# A minibinder against the transcriptional regulator TrmB

The target is TrmB, from Pseudomonadota: MDHIDRNLLVALHQNAKTTVKALSERVGLSQPSCAERIKRLVERGVIEKFSIQLSPKAVGFPISAIVRVRPFPGEVARVEQVIRDIGEIVQCDKVTGEDAFFCRLHLRSIEELDHCLGRIAHYATTSTSIVRSMPVANRLPPLGGPAPRTSSPSTRP

The starting design is a 65-residue minibinder: GSFSDFDKDNFSVNYISEKTPEAIREIEAQIEALMKIAREGSDFTPEEIREFLKLLLLQLRRARQ

Modelled complex:
Amino acid sequence: MDHIDRNLLVALHQNAKTTVKALSERVGLSQPSCAERIKRLVERGVIEKFSIQLSPKAVGFPISAIVRVRPFPGEVARVEQVIRDIGEIVQCDKVTGEDAFFCRLHLRSIEELDHCLGRIAHYATTSTSIVRSMPVANRLPPLGGPAPRTSSPSTRP
Amino acid sequence: GSFSDFDKDNFSVNYISEKTPEAIREIEAQIEALMKIAREGSDFTPEEIREFLKLLLLQLRRARQ
Repeated sequence: MDHIDRNLLVALHQNAKTTVKALSERVGLSQPSCAERIKRLVERGVIEKFSIQLSPKAVGFPISAIVRVRPFPGEVARVEQVIRDIGEIVQCDKVTGEDAFFCRLHLRSIEELDHCLGRIAHYATTSTSIVRSMPVANRLPPLGGPAPRTSSPSTRP
Repeated sequence: GSFSDFDKDNFSVNYISEKTPEAIREIEAQIEALMKIAREGSDFTPEEIREFLKLLLLQLRRARQ
């Protein structure tokens, strides 16, 4: 991924509705060359999709929670299925450690949260934190130039 | 459970669905930890305290049925 690709990704992250014409002017390519680069970024899976970002509060989900889930022995597959079936869980990472799943929920009320927890609790213990604020929202990782070879802690790709 | 001074502004709820005397005591211990945080001063807002408390009280009412 070169500096042109990085600049395209940054511009699209800031405004996905940016036209190919505007992008091509910013990066100094013809419109066909710019469009081909974007197409390749999608084909390679660098760009996973184009979508929208909602404000959960603005659409009637004012409570956000992080739920850590530790399945009972032998229940990991069942817990994963329950998590998939709960629409209020908008993101879930299966992680190493004692709490196997970290879930982000958006909820209409504390009663709704309690109901979701009750569905999981048949198969797992849970620990719930209510989100107070989001000091860093969804942003791109640092898209630098070529990283130093291997394990340098001071540089990120 | 809550830890000492290092965790006074850090709180989470362990969900308890059992209706045993042990479960009731654990829910009550979580409520006491929350109230200690509220009494000793924290940067939690009153609304944040109320949200945690509401969740715990729902569990307590269920456990006492």

The site on the target comprises a helical face from Ile110 to Ala121, a strand from Thr126 to Ile130, and the loop bearing Arg132. A binder loop pairs with the strand through the backbones of Val13 and Tyr15, the binder's third helix lies against the helical face, and its Asp43 and Glu48 form salt bridges with Arg132. Residues numbered above 65 always belong to the target.

All structures and changes in binding described here are computed predictions, not measurements. Each mutant is compared with the reference, the best design up to that point.

## Glutamate 51 to isoleucine, leucine 55 to lysine, leucine 58 to lysine

This mutant is a much poorer predicted binder than the starting design. In the reference, Glu51 touches target Ile110, Leu55 sits among Ile110, Leu113, Asp114 and Leu117, and Leu58 rests on Glu111 and Asp114. The mutant cannot be placed reliably, but burying a charge in the largely nonpolar surroundings of position 55 is a plausible cost.

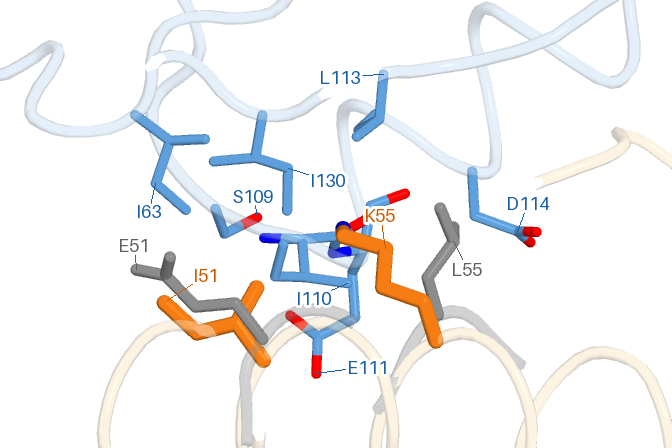
Leucine 55 to lysine and glutamate 51 to isoleucine, overlaid on the reference pose near Ile110, Leu113 and Asp114, with old side chains gray, new ones orange and target residues blue. These views use one predicted model apiece and draw its polar contacts as dashes; only those that persist from model to model count as bonds in the text.

## Tyrosine 15 to tryptophan

With tryptophan, the design is predicted to bind worse. Tyr15 lies over target Leu117, Gly118 and Ala121, where small residues leave room for a ring. The larger indole may fit less well, though its placement is uncertain.

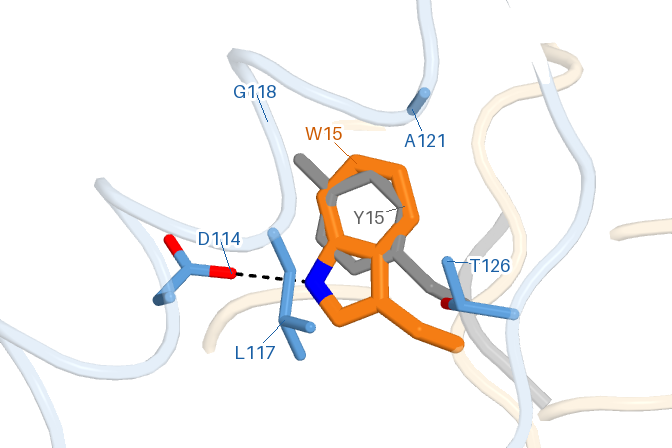
Tyrosine 15 to tryptophan, beside target Leu117, Gly118 and Ala121.

## Tyrosine 15 to isoleucine, leucine 58 to asparagine, arginine 62 to valine

The combination is far inferior by the score and yields no dependable structure. It removes the ring at 15, a nonpolar side chain at 58 and the charge that pairs Arg62 with target Asp114. Any of these could matter.

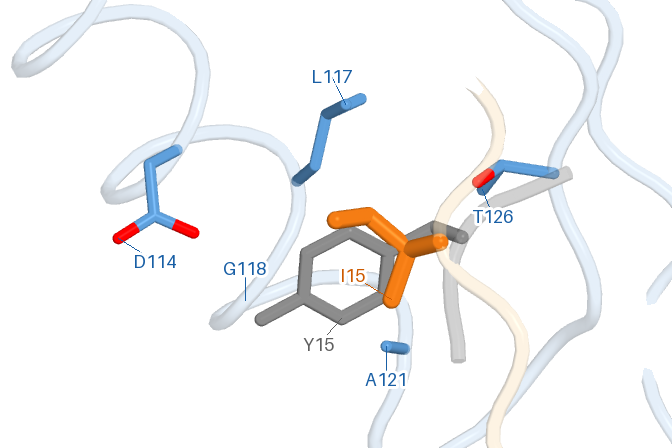
Tyrosine 15 to isoleucine, near target Leu117, Ala121 and Thr126.

## Serine 12 to asparagine

This single replacement gives a poorer predicted binder. Ser12 hydrogen-bonds to target Ser127, and the longer amide may not reproduce that geometry. The modelled complex is too uncertain to confirm this.

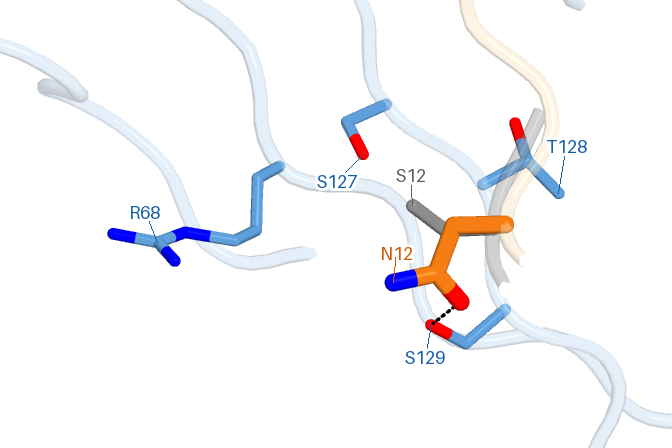
Serine 12 to asparagine, near target Arg68 and Ser127.

## Tyrosine 15 to isoleucine, glutamate 51 to methionine, leucine 58 to lysine

Predicted binding is worse, with no well-defined arrangement. Branched isoleucine may cover the surface at target Gly118 less well than a flat ring, but its effect cannot be separated from those of the helix replacements.

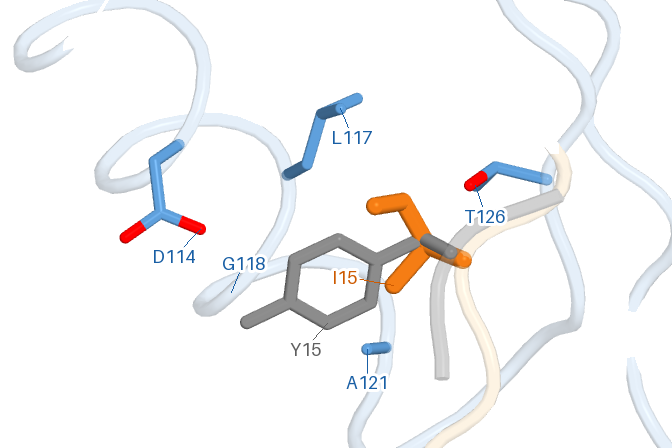
Tyrosine 15 to isoleucine, with target Leu117, Gly118 and Ala121.

## Leucine 58 to phenylalanine

The phenylalanine mutant is inferior by the score. Leu58 lies against target Glu111 and Asp114, an acidic edge that may accommodate a rigid ring poorly. No trustworthy structure is available to test that reading.

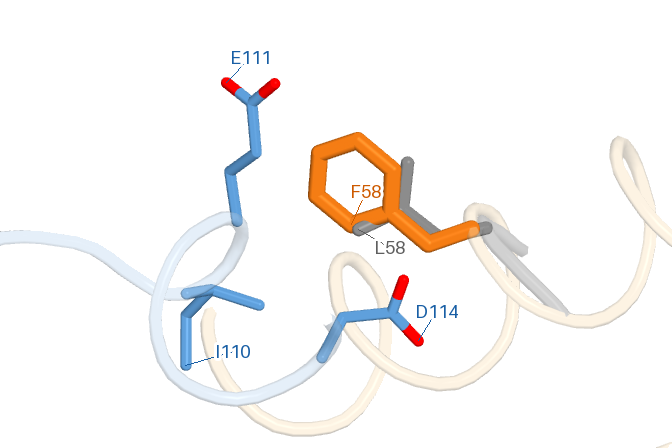
Leucine 58 to phenylalanine, beside target Ile110, Glu111 and Asp114.

## Serine 12 to asparagine, valine 13 to glutamate, asparagine 14 to tyrosine

This mutant is predicted to bind much worse, and its position on the target is unresolved. In the reference, Ser12 and Asn14 hydrogen-bond to target Ser127, while Val13 pairs with the Thr128 backbone. Valine favors an extended chain, so replacing it along with both neighbors may loosen the pairing.

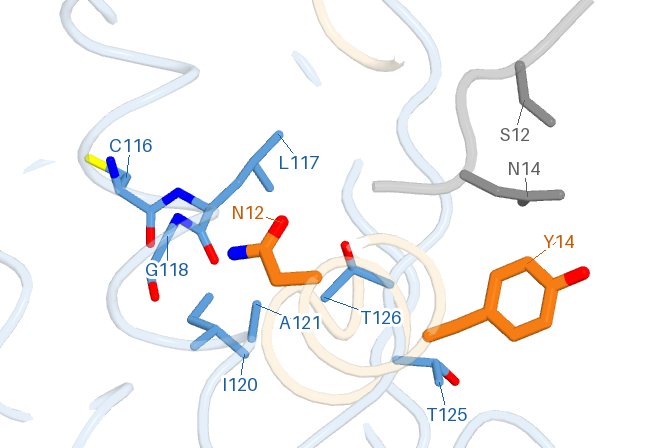
Asparagine 14 to tyrosine and serine 12 to asparagine, overlaid on the reference pose near target Leu117, Ala121 and Thr126.

## Phenylalanine 52 to tyrosine

Tyrosine makes a much better predicted binder, which becomes the reference. Phe52 rests on target Ile130. Tyr52 keeps that contact, extends to Ser129 and hydrogen-bonds to the Ile130 backbone. Since a hydroxyl is the only addition, the gain probably comes from satisfying a polar backbone group on the target strand without giving up the ring's packing.

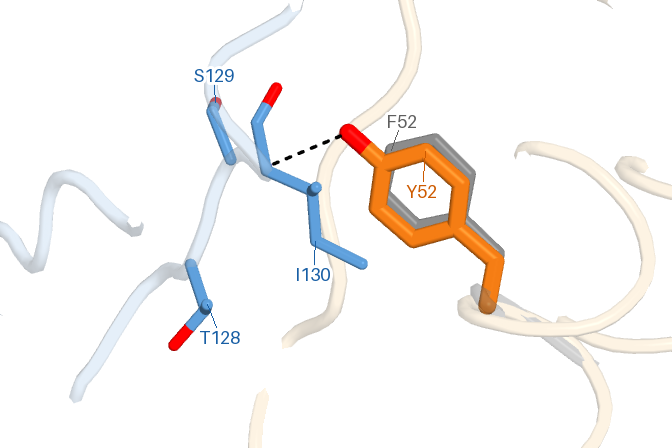
Phenylalanine 52 to tyrosine, against target Thr128, Ser129 and Ile130.

## Aspartate 43 to leucine, glutamate 48 to proline, tyrosine 52 to leucine

By the score, this mutant is far inferior to the new reference. Leu43 makes no consistent contact, and although Pro48 touches target Ile130 and Arg132, both salt bridges to that arginine are gone. Leu52 still meets Ile130 but cannot supply the hydrogen bond. Elsewhere, Glu51 gains contact with Ile130 and Lys54 loses its salt bridge to Glu111, suggesting a shift of the binder helix.

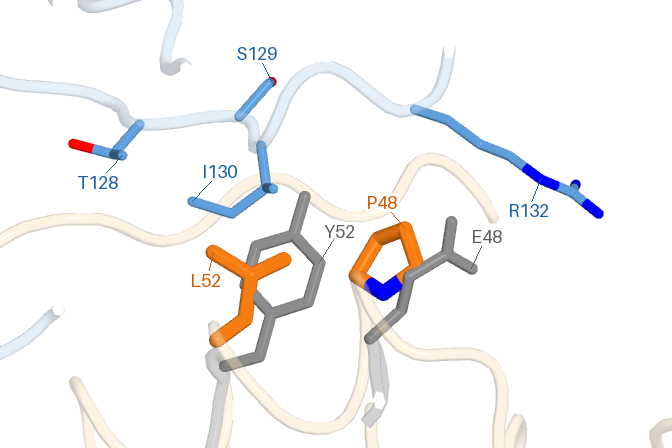
Tyrosine 52 to leucine and glutamate 48 to proline, near target Ile130 and Arg132.

## Phenylalanine 44 to glutamine, glutamate 48 to isoleucine, leucine 58 to arginine

A much poorer predicted binder results. In the reference, Phe44 grazes target Arg132, Glu48 pairs with its charge, and Leu58 contacts Ile110, Glu111 and Asp114. Arginine might seem suited to those acids, yet lost nonpolar packing could outweigh any attraction. Without a reliable structure, the cause stays open.

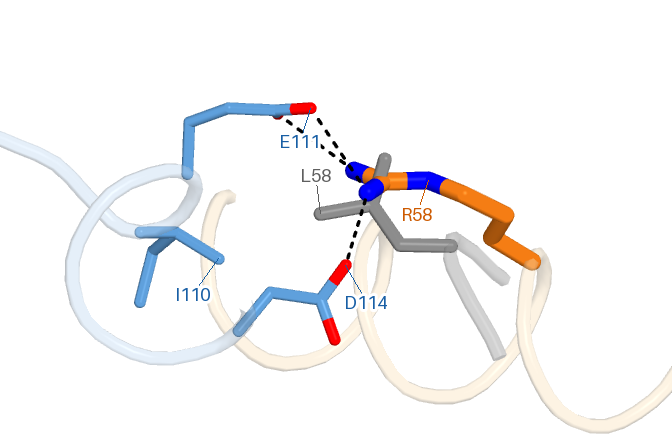
Leucine 58 to arginine, beside target Ile110, Glu111 and Asp114.

## Serine 17 to leucine, tyrosine 52 to glutamate, leucine 55 to phenylalanine

Binding is predicted to be much worse, and no clear binding mode emerges. Ser17 only brushes target Ala121, whereas the other two positions are central. Glutamate gives up the phenolic ring at Ile130, and phenylalanine may crowd the space around Leu113 and Leu117.

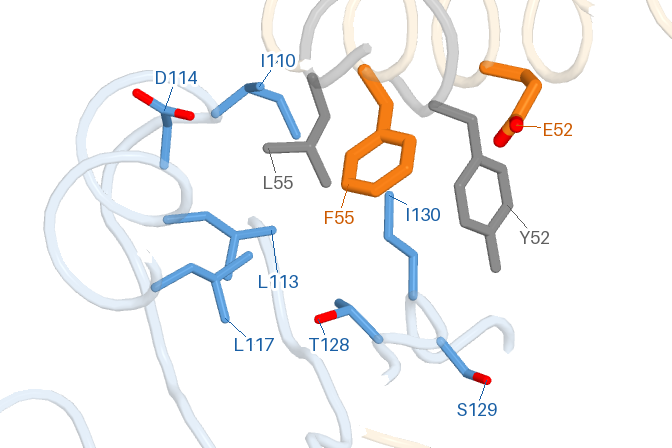
Leucine 55 to phenylalanine and tyrosine 52 to glutamate, overlaid on the reference pose near target Leu113, Leu117 and Ile130.

## Tyrosine 52 to isoleucine

This replacement alone leaves the design far inferior by the score. Ile52 scarcely reaches target Ile130, and both the Ser129 contact and the hydrogen bond disappear. Hydrophobicity seems insufficient here without tyrosine's length and polar tip.

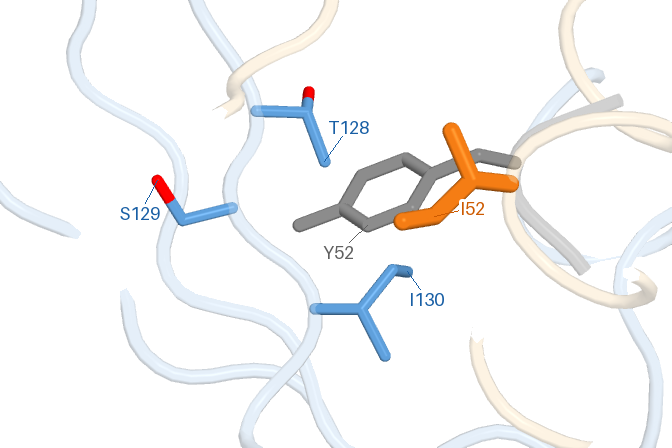
Tyrosine 52 to isoleucine, facing target Ser129 and Ile130.

## Tyrosine 15 to asparagine, leucine 55 to serine, arginine 62 to lysine

The mutant is a far poorer predicted binder, of uncertain orientation. Tyr15 and Leu55 both cover target Leu117, and small polar substitutes would be expected to expose it. Lysine retains the charge of Arg62, though perhaps not its reach to Asp114.

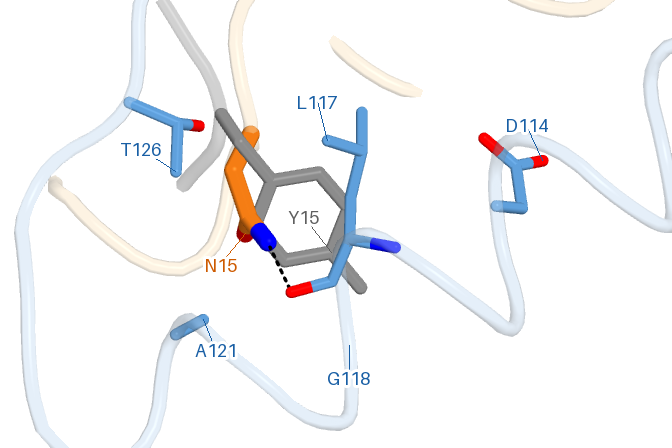
Tyrosine 15 to asparagine, near target Leu117, Gly118 and Ala121.

## Tyrosine 15 to aspartate, tyrosine 52 to asparagine, lysine 54 to leucine

This design is predicted to bind worse. Asp15 preserves the backbone hydrogen bond to target Thr126 but loses the ring's packing, showing that these are separable roles. Asn52 hardly meets Ile130, and Leu54 keeps contact with Ile110 while forfeiting the salt bridge to Glu111. Closer packing of Ser17 against Ala121 apparently does not compensate.

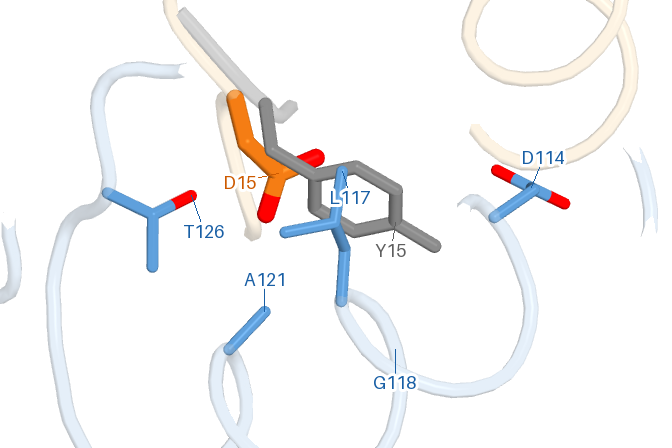
Tyrosine 15 to aspartate, with target Leu117, Ala121 and Thr126.

## Serine 12 to leucine, phenylalanine 44 to glutamine, glutamate 48 to leucine

Together these give a much poorer predicted binder. Leucines can form neither the Ser12 hydrogen bond to target Ser127 nor the Glu48 salt bridge to Arg132, and the ring at 44 is also removed. The complex is too ill-defined to apportion the loss.

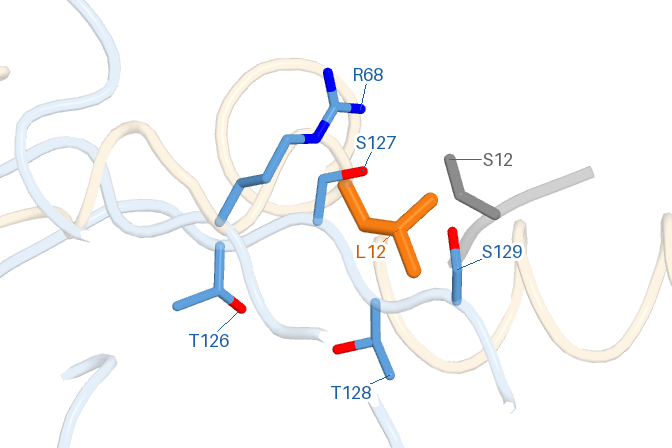
Serine 12 to leucine, overlaid on the reference pose near target Arg68 and Ser127.

## Aspartate 43 to threonine, glutamate 48 to isoleucine, glutamate 51 to leucine

This mutant is superior by the score and becomes the reference. Positions 43 and 48 lose their salt bridges to target Arg132, but Thr43 keeps the backbone hydrogen bond and makes another hydrogen bond to that residue. Ile48 only skims Ile130 and Val131. Where Glu51 touches Ile110 alone, Leu51 spans the target's Ile63, Ile110 and Ile130. Filling this nonpolar cluster is a likely source of the gain, although no mutant isolates it.

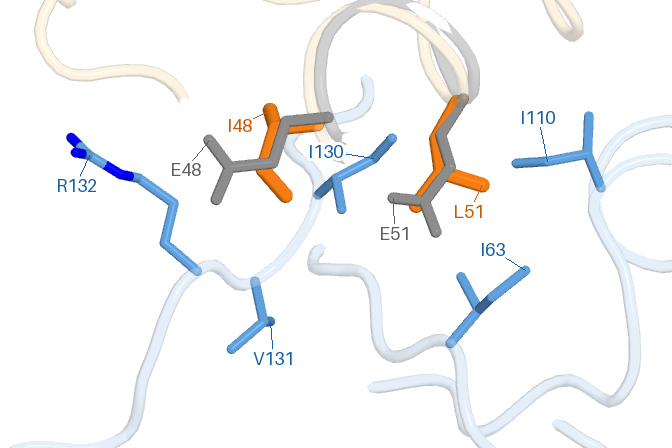
Glutamate 51 to leucine and glutamate 48 to isoleucine, with target Ile63, Ile110, Ile130 and Val131.

## Asparagine 14 to proline, threonine 43 to aspartate, phenylalanine 44 to leucine

Predicted binding is worse. Pro14, like Asn14, lightly touches target Thr126 and Ser127, and Leu44 still lies against Arg132. Asp43 retains only the backbone hydrogen bond, without recovering its former salt bridge. Leu55 also loses contact with Leu117, so part of the cost may be indirect.

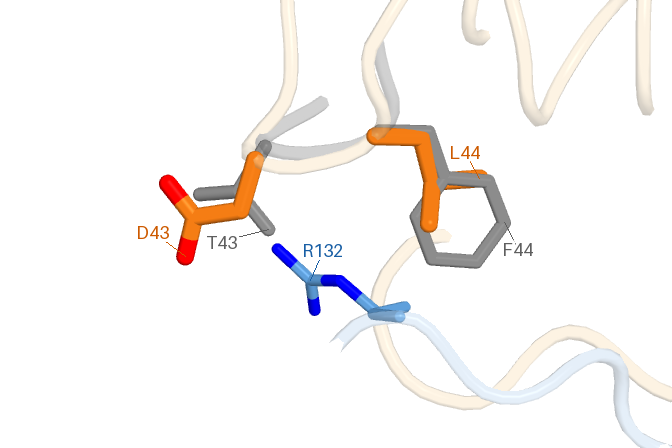
Threonine 43 to aspartate and phenylalanine 44 to leucine, beside target Arg132.

## The resulting design

The best design carries four replacements: aspartate 43 to threonine, glutamate 48 to isoleucine, glutamate 51 to leucine and phenylalanine 52 to tyrosine. Its sequence is: GSFSDFDKDNFSVNYISEKTPEAIREIEAQIEALMKIAREGSTFTPEIIRLYLKLLLLQLRRARQ

It is predicted to bind much better than the starting design. Its interface is confidently modelled and includes a salt bridge from binder Asp9 to target Arg132.

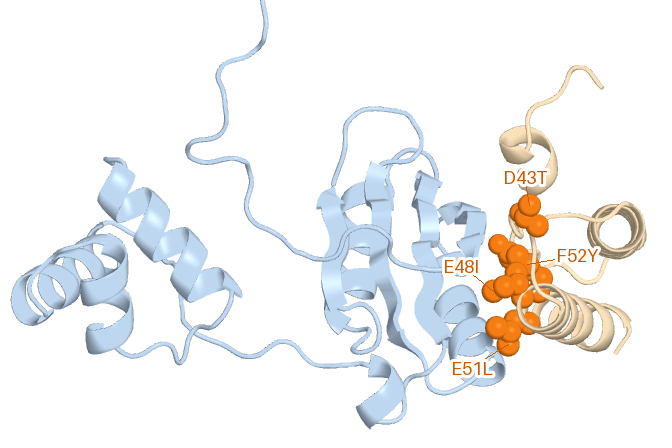
The final complex, with the target pale blue, the binder pale orange and side chains that differ from the start as orange spheres.

## What TrmB asks of a binder

Along the target strand, the predictions favor backbone pairing through binder positions 13 and 15, a small hydroxyl side chain at 12, and especially tyrosine at 52, which both packs and hydrogen-bonds at Ile130. On the helical face they favor tyrosine at 15 and leucines at 51, 55 and 58, bordered by Lys54 and Arg62 opposite target Glu111 and Asp114. Target Arg132 can be served by Asp9, Thr43 and Phe44, without acids at 43 and 48.

Single replacements argue against larger aromatic groups at 15 and 58, asparagine at 12 and isoleucine at 52. With less certainty, the combined mutants argue against removing the ring at 15 or 44, or placing polar or charged side chains at 55 and 58.